Minibinder variants against an Actinomycetes head-to-tail stopper

The target was the head-to-tail stopper from Actinomycetes, possibly a single domain of it.

Target sequence: MRTIPGWMLRRMGSDVTVEPYQGEGPYGPTYADPVAVRAIVEGKRRMVRGDDGSEVTSETTLRVQLNHADSFPAGSRVTLPDGTQSSVITTSRHDGRTMPVPSHVEVSLT

Starting binder sequence: SMIERLVKYLNENGLSGDDEIVNGAVWALYLAQVTRSKKTVKKAIKIAKYMIKILKRKRKKRGSKKVDIYIMLYKKIRKILKKKYKSLN

Structure prediction before any mutation:
């Protein structure tokens, strides 16, 4: 199945920065080094189900290439193009090899 | 589904998944089905318009059946996206 075309990411996408969540440390959450990721950014509020089963309001959705799936564990800190920081609620992998959808990762942010 | 039919048609005409023009058409159609964002749909409409413009220039320089198919696809996708745009809040 098809991935996100590079030219489409350049024209529709934006650069975001993600600091992948590594767990809780003595002084709160810990994060890995920042990773720059090109994403289609959608600023439309929607309800999503978090990893703990709770329904959570998501303010922003990212669509990124499959190879970035491991950069967005729940709790990761994302800096959007306007400088706003949000947290990853959940991710959903869409693999076009097994599903009739284009291949990408959908990331729901607070 | 509409995406499955498009992918089947593309495959039957030798238009592979490695072709970014084809992938763009599939992606735009996918977005038309899944997005609730009017802004995203507007961007996708602009993308379709841009692709039609570039493809028409390519056709003028060196026409082919493949380029004609691409233009037809992006025109159809633009129509679908415009309908989606009107249906969103």
């Amino acid at each position: 199945m098809r991935t996100i075309p590079g030219w489409m990411l350049r024209r529709m996408g934006s650069d975001v920065t993600v600091e992948p969540y590594q767990g809780e440390g003595p002084y709160g959450p810990t994060y890995a080094d920042p990773v720059a990721v090109r994403a289609i950014v959608e600023g439309k509020r929607r309800m999503v189900r978090g990893d703990d089963g709770s329904e959570v309001t998501s303010e922003t959705t990212l669509r990124v290439q499959l190879n970035h799936a491991d950069s967005f564990p729940a709790g990761s800190r994302v800096t959007l193009p306007d400088g706003t920081q949000s947290s990853v609620i959940t991710t959903s992998r869409h693999d076009g090899r097994t599903m009739p959808v284009p291949s990408h990762v959908e990331v729901s942010l607070t | 589904s509409m995406i499955e039919r498009l992918v089947k048609y593309l495959n039957e005409n030798g238009l592979s998944g490695d072709d970014e023009i084809v992938n763009g058409a599939v992606w735009a159609l996918y977005l038309a089905q899944v997005t609730r964002s009017k802004k995203t749909v507007k961007k996708a409409i602009k993308i379709a318009k841009y692709m039609i413009k570039i493809l028409k220039r390519k056709r003028k320089k060196r026409g082919s059946k493949k380029v004609d198919i691409y233009i037809m696809l992006y025109k159809k996708i633009r129509k679908i996206l415009k309908k989606k745009y009107k249906s969103l809040n």

All structures and binding effects described here were computed, and none was measured.

Round 1 tried glutamine in place of binder Met51: no predicted change in binding. Both side chains rested against target Trp7 from helix 3, which suggested that a polar chain of similar length could cover the ring about as well. The starting sequence remained the working design.

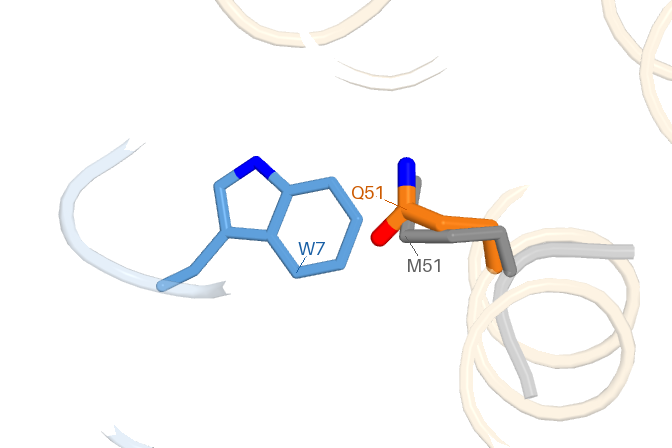
Glutamine (orange, new) in place of binder Met51 (gray, old), beside target Trp7 (blue). Throughout, dashed lines are the polar contacts of just the one model drawn; the text counts only contacts that most of the models share.

In round 2, the variant with threonine in place of binder Gly17 was predicted to bind more strongly than the working design. The loop glycine had only grazed target Arg2, whereas threonine lay against it and formed a hydrogen bond. That may have outweighed the contacts lost between binder Glu20 and target Trp7, and the lost hydrogen bond from binder Asn23 to target Arg2. Thr17 was carried forward.

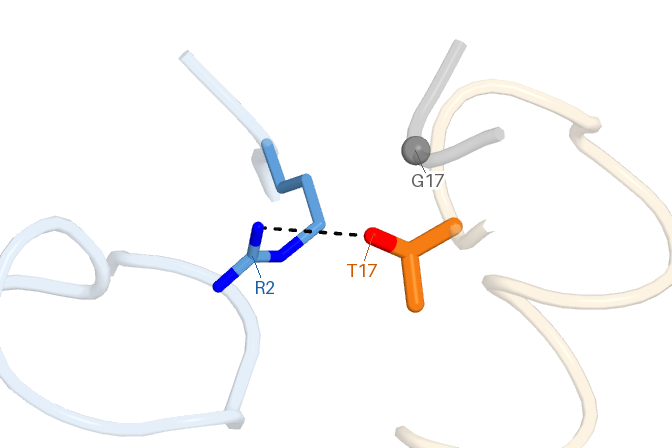
Threonine in place of binder Gly17, with target Arg2.

Round 3 changed the binder by putting threonine in place of Lys43, and predicted binding was impaired. Both residues touched target Met12 from helix 3, but only lysine hydrogen-bonded to its backbone, probably because threonine was too short to reach. Binder Thr17 also lost its hydrogen bond to target Arg2. Lys43 stayed.

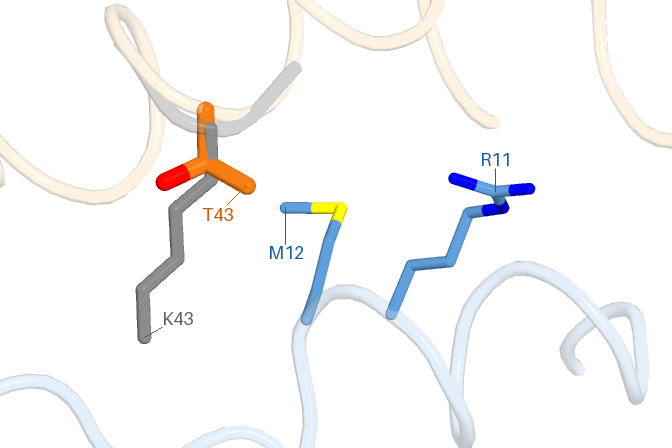
Threonine in place of binder Lys43, with target Arg11 and Met12.

In round 4, the computed outcome for leucine in place of binder Ile47, compared with the working design, was a wash. Either isomer sat in helix 3 against target Trp7, Met8, Arg11 and Met12, so this largely hydrophobic patch appeared indifferent to where the side chain branched. The mutation was not kept.

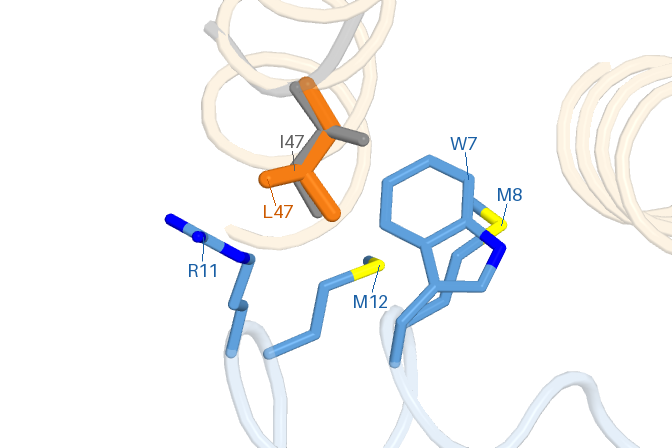
Leucine in place of binder Ile47, with target Trp7, Met8, Arg11 and Met12.

Round 5, glutamate in place of binder Val34, probably made a worse binder, according to the prediction. Both residues only brushed target Arg63 from helix 2, and glutamate formed no salt bridge with it. An unpaired charge may have been costly, though binder Trp27 also lost contact with target Ile40 and Arg63. Val34 was retained.

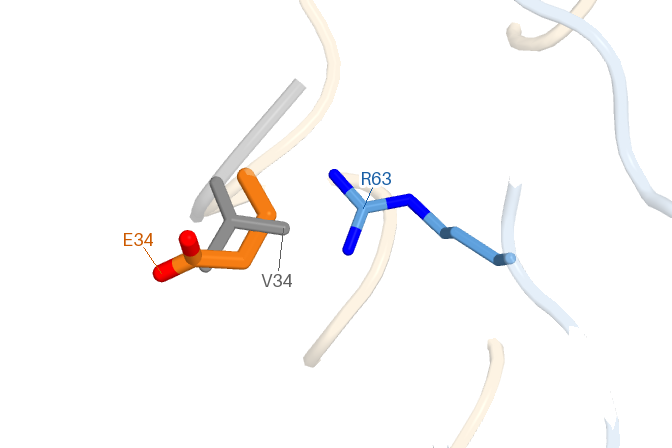
Glutamate in place of binder Val34, with target Arg63.

Round 6 tried glutamine in place of binder Leu31: a much worse predicted binder. Leucine, in helix 2, had nestled against target Met12 and Arg63, while glutamine hardly reached target Ile40 and Arg63. Hydrogen bonds from binder Thr40 to target Glu42 and from binder Lys43 to target Met12 disappeared too. A hydrophobic residue here likely helped seat its neighbors, and Leu31 stayed.

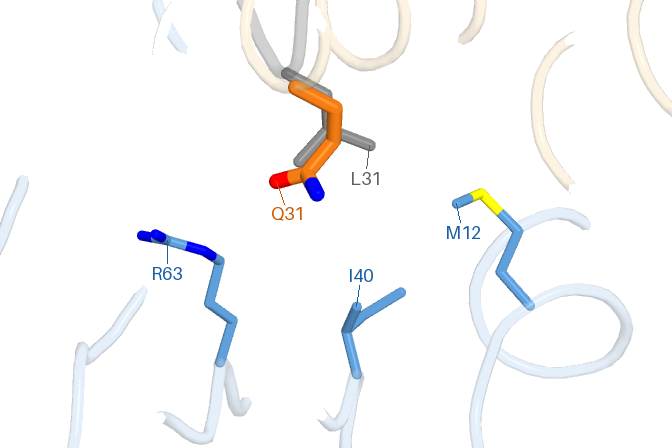
Glutamine in place of binder Leu31, with target Met12, Ile40 and Arg63.

In round 7, the variant with valine in place of binder Tyr30 seemed, as modelled, to bind far more strongly than the working design. Tyrosine, in helix 2, had leaned on target Val101 and His104 and hydrogen-bonded to the latter; valine merely skimmed target Pro102 and His104. These thinner contacts did not explain the gain. Shifts elsewhere may have contributed, as binder Glu4 reached target Met99 and binder Val7 and Thr17 engaged target Pro100. Val30 joined the working design.

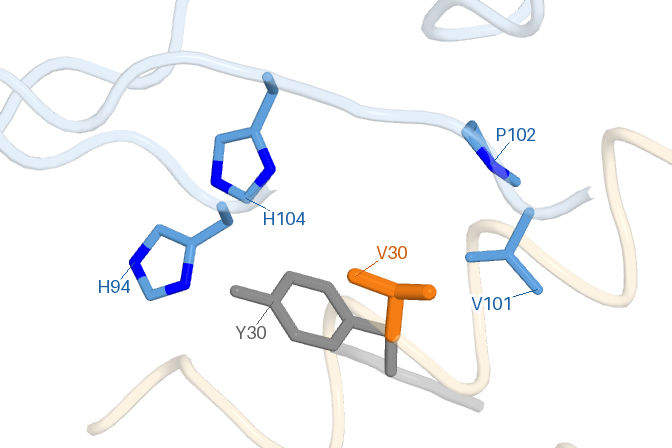
Valine in place of binder Tyr30, with target His94, Val101, Pro102 and His104.

Round 8 gave the binder tryptophan in place of Val7, glutamine in place of Asp18, valine in place of Glu20 and tyrosine in place of Leu31. Severe impairment of predicted binding followed. The original residues had, respectively, touched target Pro100, formed a salt bridge with target Arg2, made a backbone hydrogen bond to target Trp7 and rested on target Met12. The variant could not be placed reliably on the target, so its contacts were unknown and no single mutation could be blamed. None was kept.

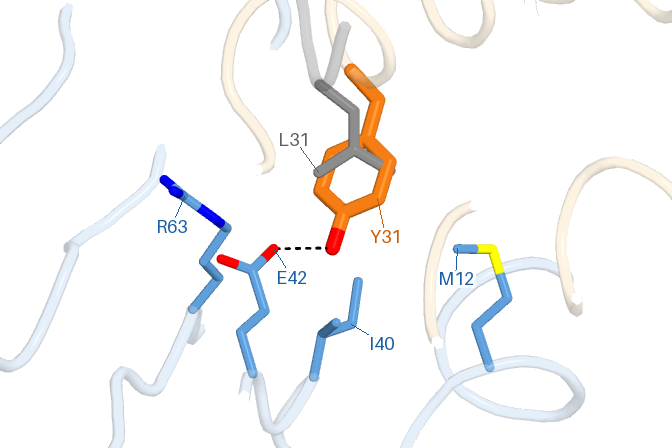
Tyrosine in place of binder Leu31, with target Met12, Ile40, Glu42 and Arg63.

In round 9, the predicted outcome for leucine in place of binder Thr35 was a loss relative to the working design. The loop threonine had hydrogen-bonded to target Glu42, whereas leucine could only lie against it. Losing that bond, along with backbone hydrogen bonds to target Pro100 and Trp7, plausibly hurt in this background. The mutation was set aside.

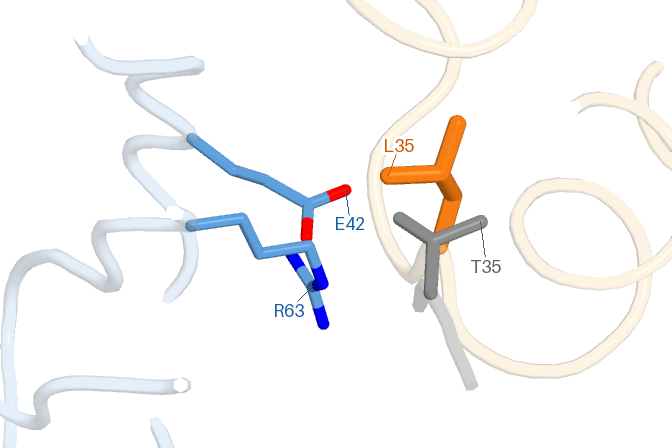
Leucine in place of binder Thr35, with target Glu42 and Arg63.

Round 10, aspartate in place of binder Arg36, was computed to be a probably neutral change. The loop arginine had made only glancing contact with target Glu42, Lys44 and Arg46. Aspartate formed a salt bridge with target Arg46 but came close to the like charge of target Glu42, and the effects may have cancelled. Arg36 remained.

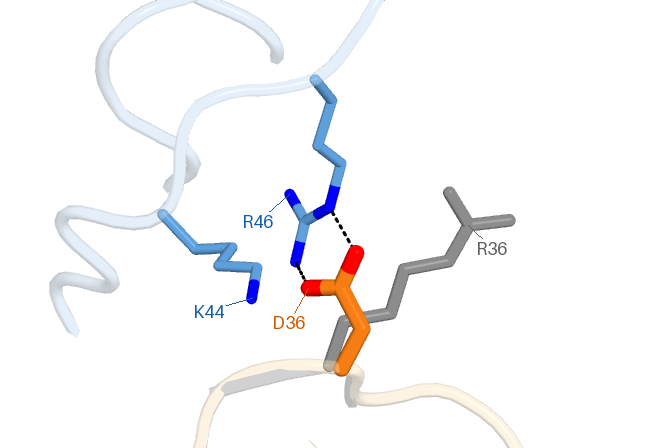
Aspartate in place of binder Arg36, with target Lys44 and Arg46.

Round 11 tried glycine in place of binder Ala28: no change in expected binding. Neither residue at this helix 2 position had lasting contact with the target, which was consistent with the methyl group mattering little to the interface. The working design kept alanine.

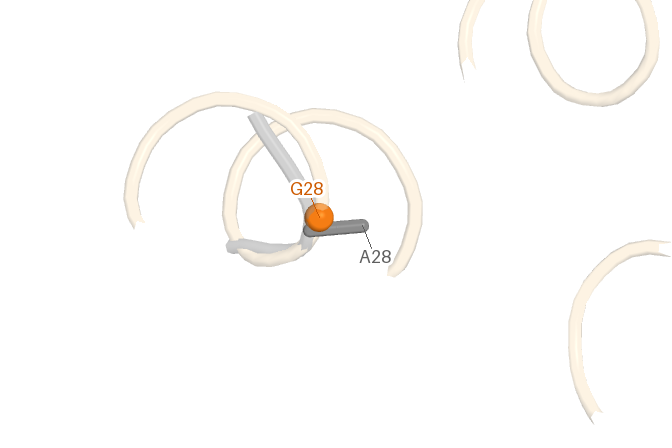
Glycine in place of binder Ala28, with no target residue near enough to be drawn.

In round 12, glutamate in place of binder Val34, now alongside Val30, gave a variant predicted to bind far less strongly than the working design. Here valine had made a backbone hydrogen bond to target Arg63 and pressed against target Arg63 and His94. Glutamate exchanged these contacts for a salt bridge with the same arginine. Taken with round 5, this suggested that the site preferred a compact nonpolar residue whether or not the charge found a partner. Val34 stayed.

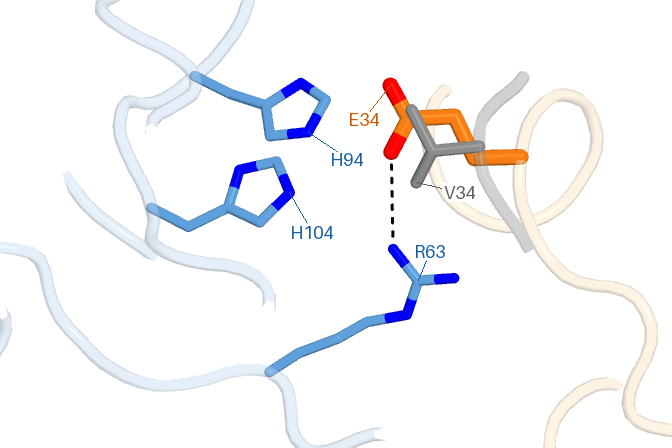
Glutamate in place of binder Val34, with target Arg63, His94 and His104.

Round 13 altered the binder with lysine in place of Val7, glutamate in place of Arg36, valine in place of Ala44 and valine in place of Ile47. Predicted binding fell sharply. Binder Lys7, in helix 1, met target Met99 instead of Pro100, and binder Glu36 formed a salt bridge with target Arg46. In helix 3, Val44 sat more fully against target Met12, while Val47 lost target Arg11. Binder Glu20 also lost its backbone hydrogen bond to target Trp7. The cause could not be isolated, and all four mutations were dropped.

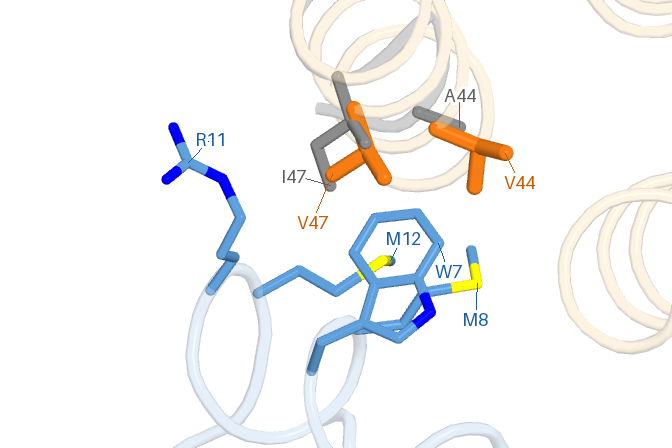
Valines in place of binder Ile47 and Ala44, with target Trp7, Met8, Arg11 and Met12.

Round 14 gave the binder tyrosine in place of Val30, leucine in place of Thr35, leucine in place of Ile47 and leucine in place of Tyr70. Against the working design, the predicted outcome was a gain. Binder Tyr30 lay on target Pro102 and His104 and regained its hydrogen bond to the histidine. Binder Leu35 traded a hydrogen bond for packing with target Glu42, and binder Leu47 kept target Trp7, Arg11 and Met12 but lost Met8. Position 70, in helix 4, had no stable target contact either way, while binder Ile3 and Val7 newly reached target Met1.

Separately, Tyr30 and Leu35 had each fared worse than the residues they now replaced, and Leu47 had been neutral. The gain may therefore have come from the combination or indirectly from Leu70, which was never tried alone. All four mutations were carried forward.

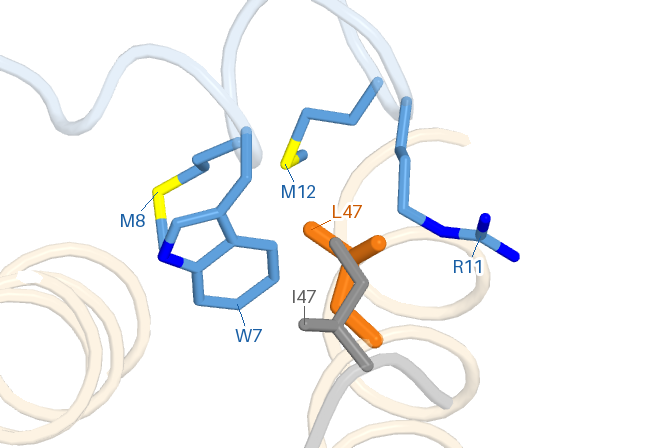
Leucine in place of binder Ile47, beside target Trp7, Met8, Arg11 and Met12.

Round 15 put glutamate in place of Ile3, alanine in place of Val7, tryptophan in place of Tyr30 and isoleucine in place of Leu35, and the binder was predicted to be probably much worse. Both helix 1 positions left target Met1 for the vicinity of target Pro100. Binder Trp30 touched target Arg63, Pro102 and His104 without tyrosine's hydrogen bond, and binder Ile35 scarcely met target Glu42. The salt bridge from binder Asp18 to target Arg2 also broke. Any of these losses could have contributed, and the mutations were discarded.

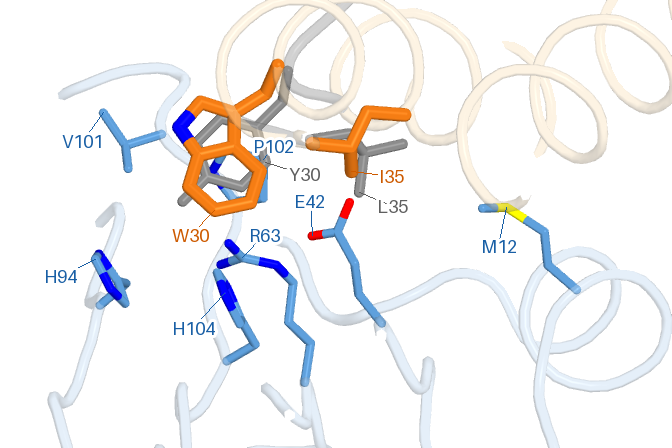
Tryptophan in place of binder Tyr30 and isoleucine in place of binder Leu35, with target residues including Glu42, Arg63, Pro102 and His104.

Round 16 tried tyrosine in place of binder Gly24: a far worse binder by prediction. Glycine, in helix 2, had lain just within reach of target Pro5, Trp7 and Met8, and tyrosine pressed against them. However, binder Glu20 lost its backbone hydrogen bond to target Trp7, and binder Ser37 parted from target Lys44. The bulky ring may have wedged apart surfaces that already fitted closely. Gly24 was retained.

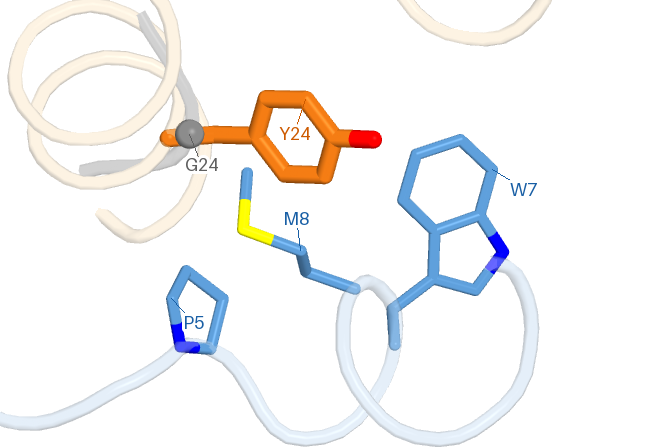
Tyrosine in place of binder Gly24, with target Pro5, Trp7 and Met8.

The best design overall came from round 14 and was predicted to bind far better than the start, with a confidently modelled interface. It differed from the start by Thr17, Leu35, Leu47 and Leu70.

Final binder sequence: SMIERLVKYLNENGLSTDDEIVNGAVWALYLAQVLRSKKTVKKAIKLAKYMIKILKRKRKKRGSKKVDILIMLYKKIRKILKKKYKSLN

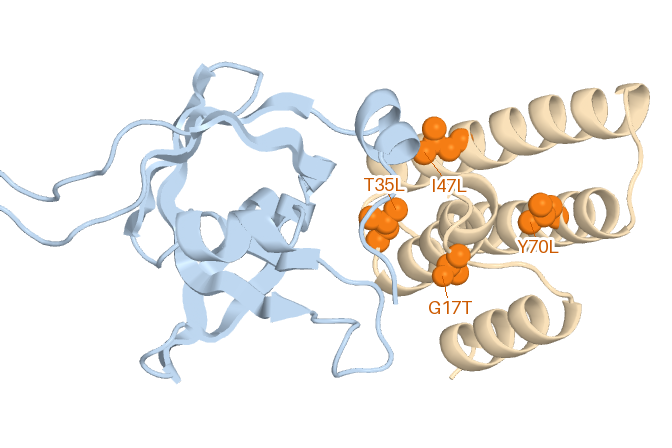
The whole final complex, with the target pale blue, the binder pale orange and the side chains that differ from the start as orange spheres.

The predictions favored a binder with a largely hydrophobic face on helices 2 and 3. Binder Trp27, never varied, spanned the target's N-terminal segment and its Pro102 and His104. Around it, the favored binder residues were leucine at 31 against target Met12, valine at 34, tiny glycine at 24, and leucine or isoleucine at 47 against target Trp7, Arg11 and Met12. Hydrophobic binder Ile3 and Val7 covered target Met1. Among polar contacts, the predictions favored threonine at binder position 17 and a long lysine at 43, and the best design retained binder Asp18 paired with target Arg2 and the backbone hydrogen bond from binder Glu20 to target Trp7.

Binder positions 30 and 35 were less settled: single mutations favored valine and threonine, yet the best combination held tyrosine and leucine. Positions 28, 36 and 51 tolerated the single substitutions tried. The predictions argued against bulk at 24, glutamine at 31, glutamate at 34 and a short threonine at 43, even where the new side chain added packing or a salt bridge.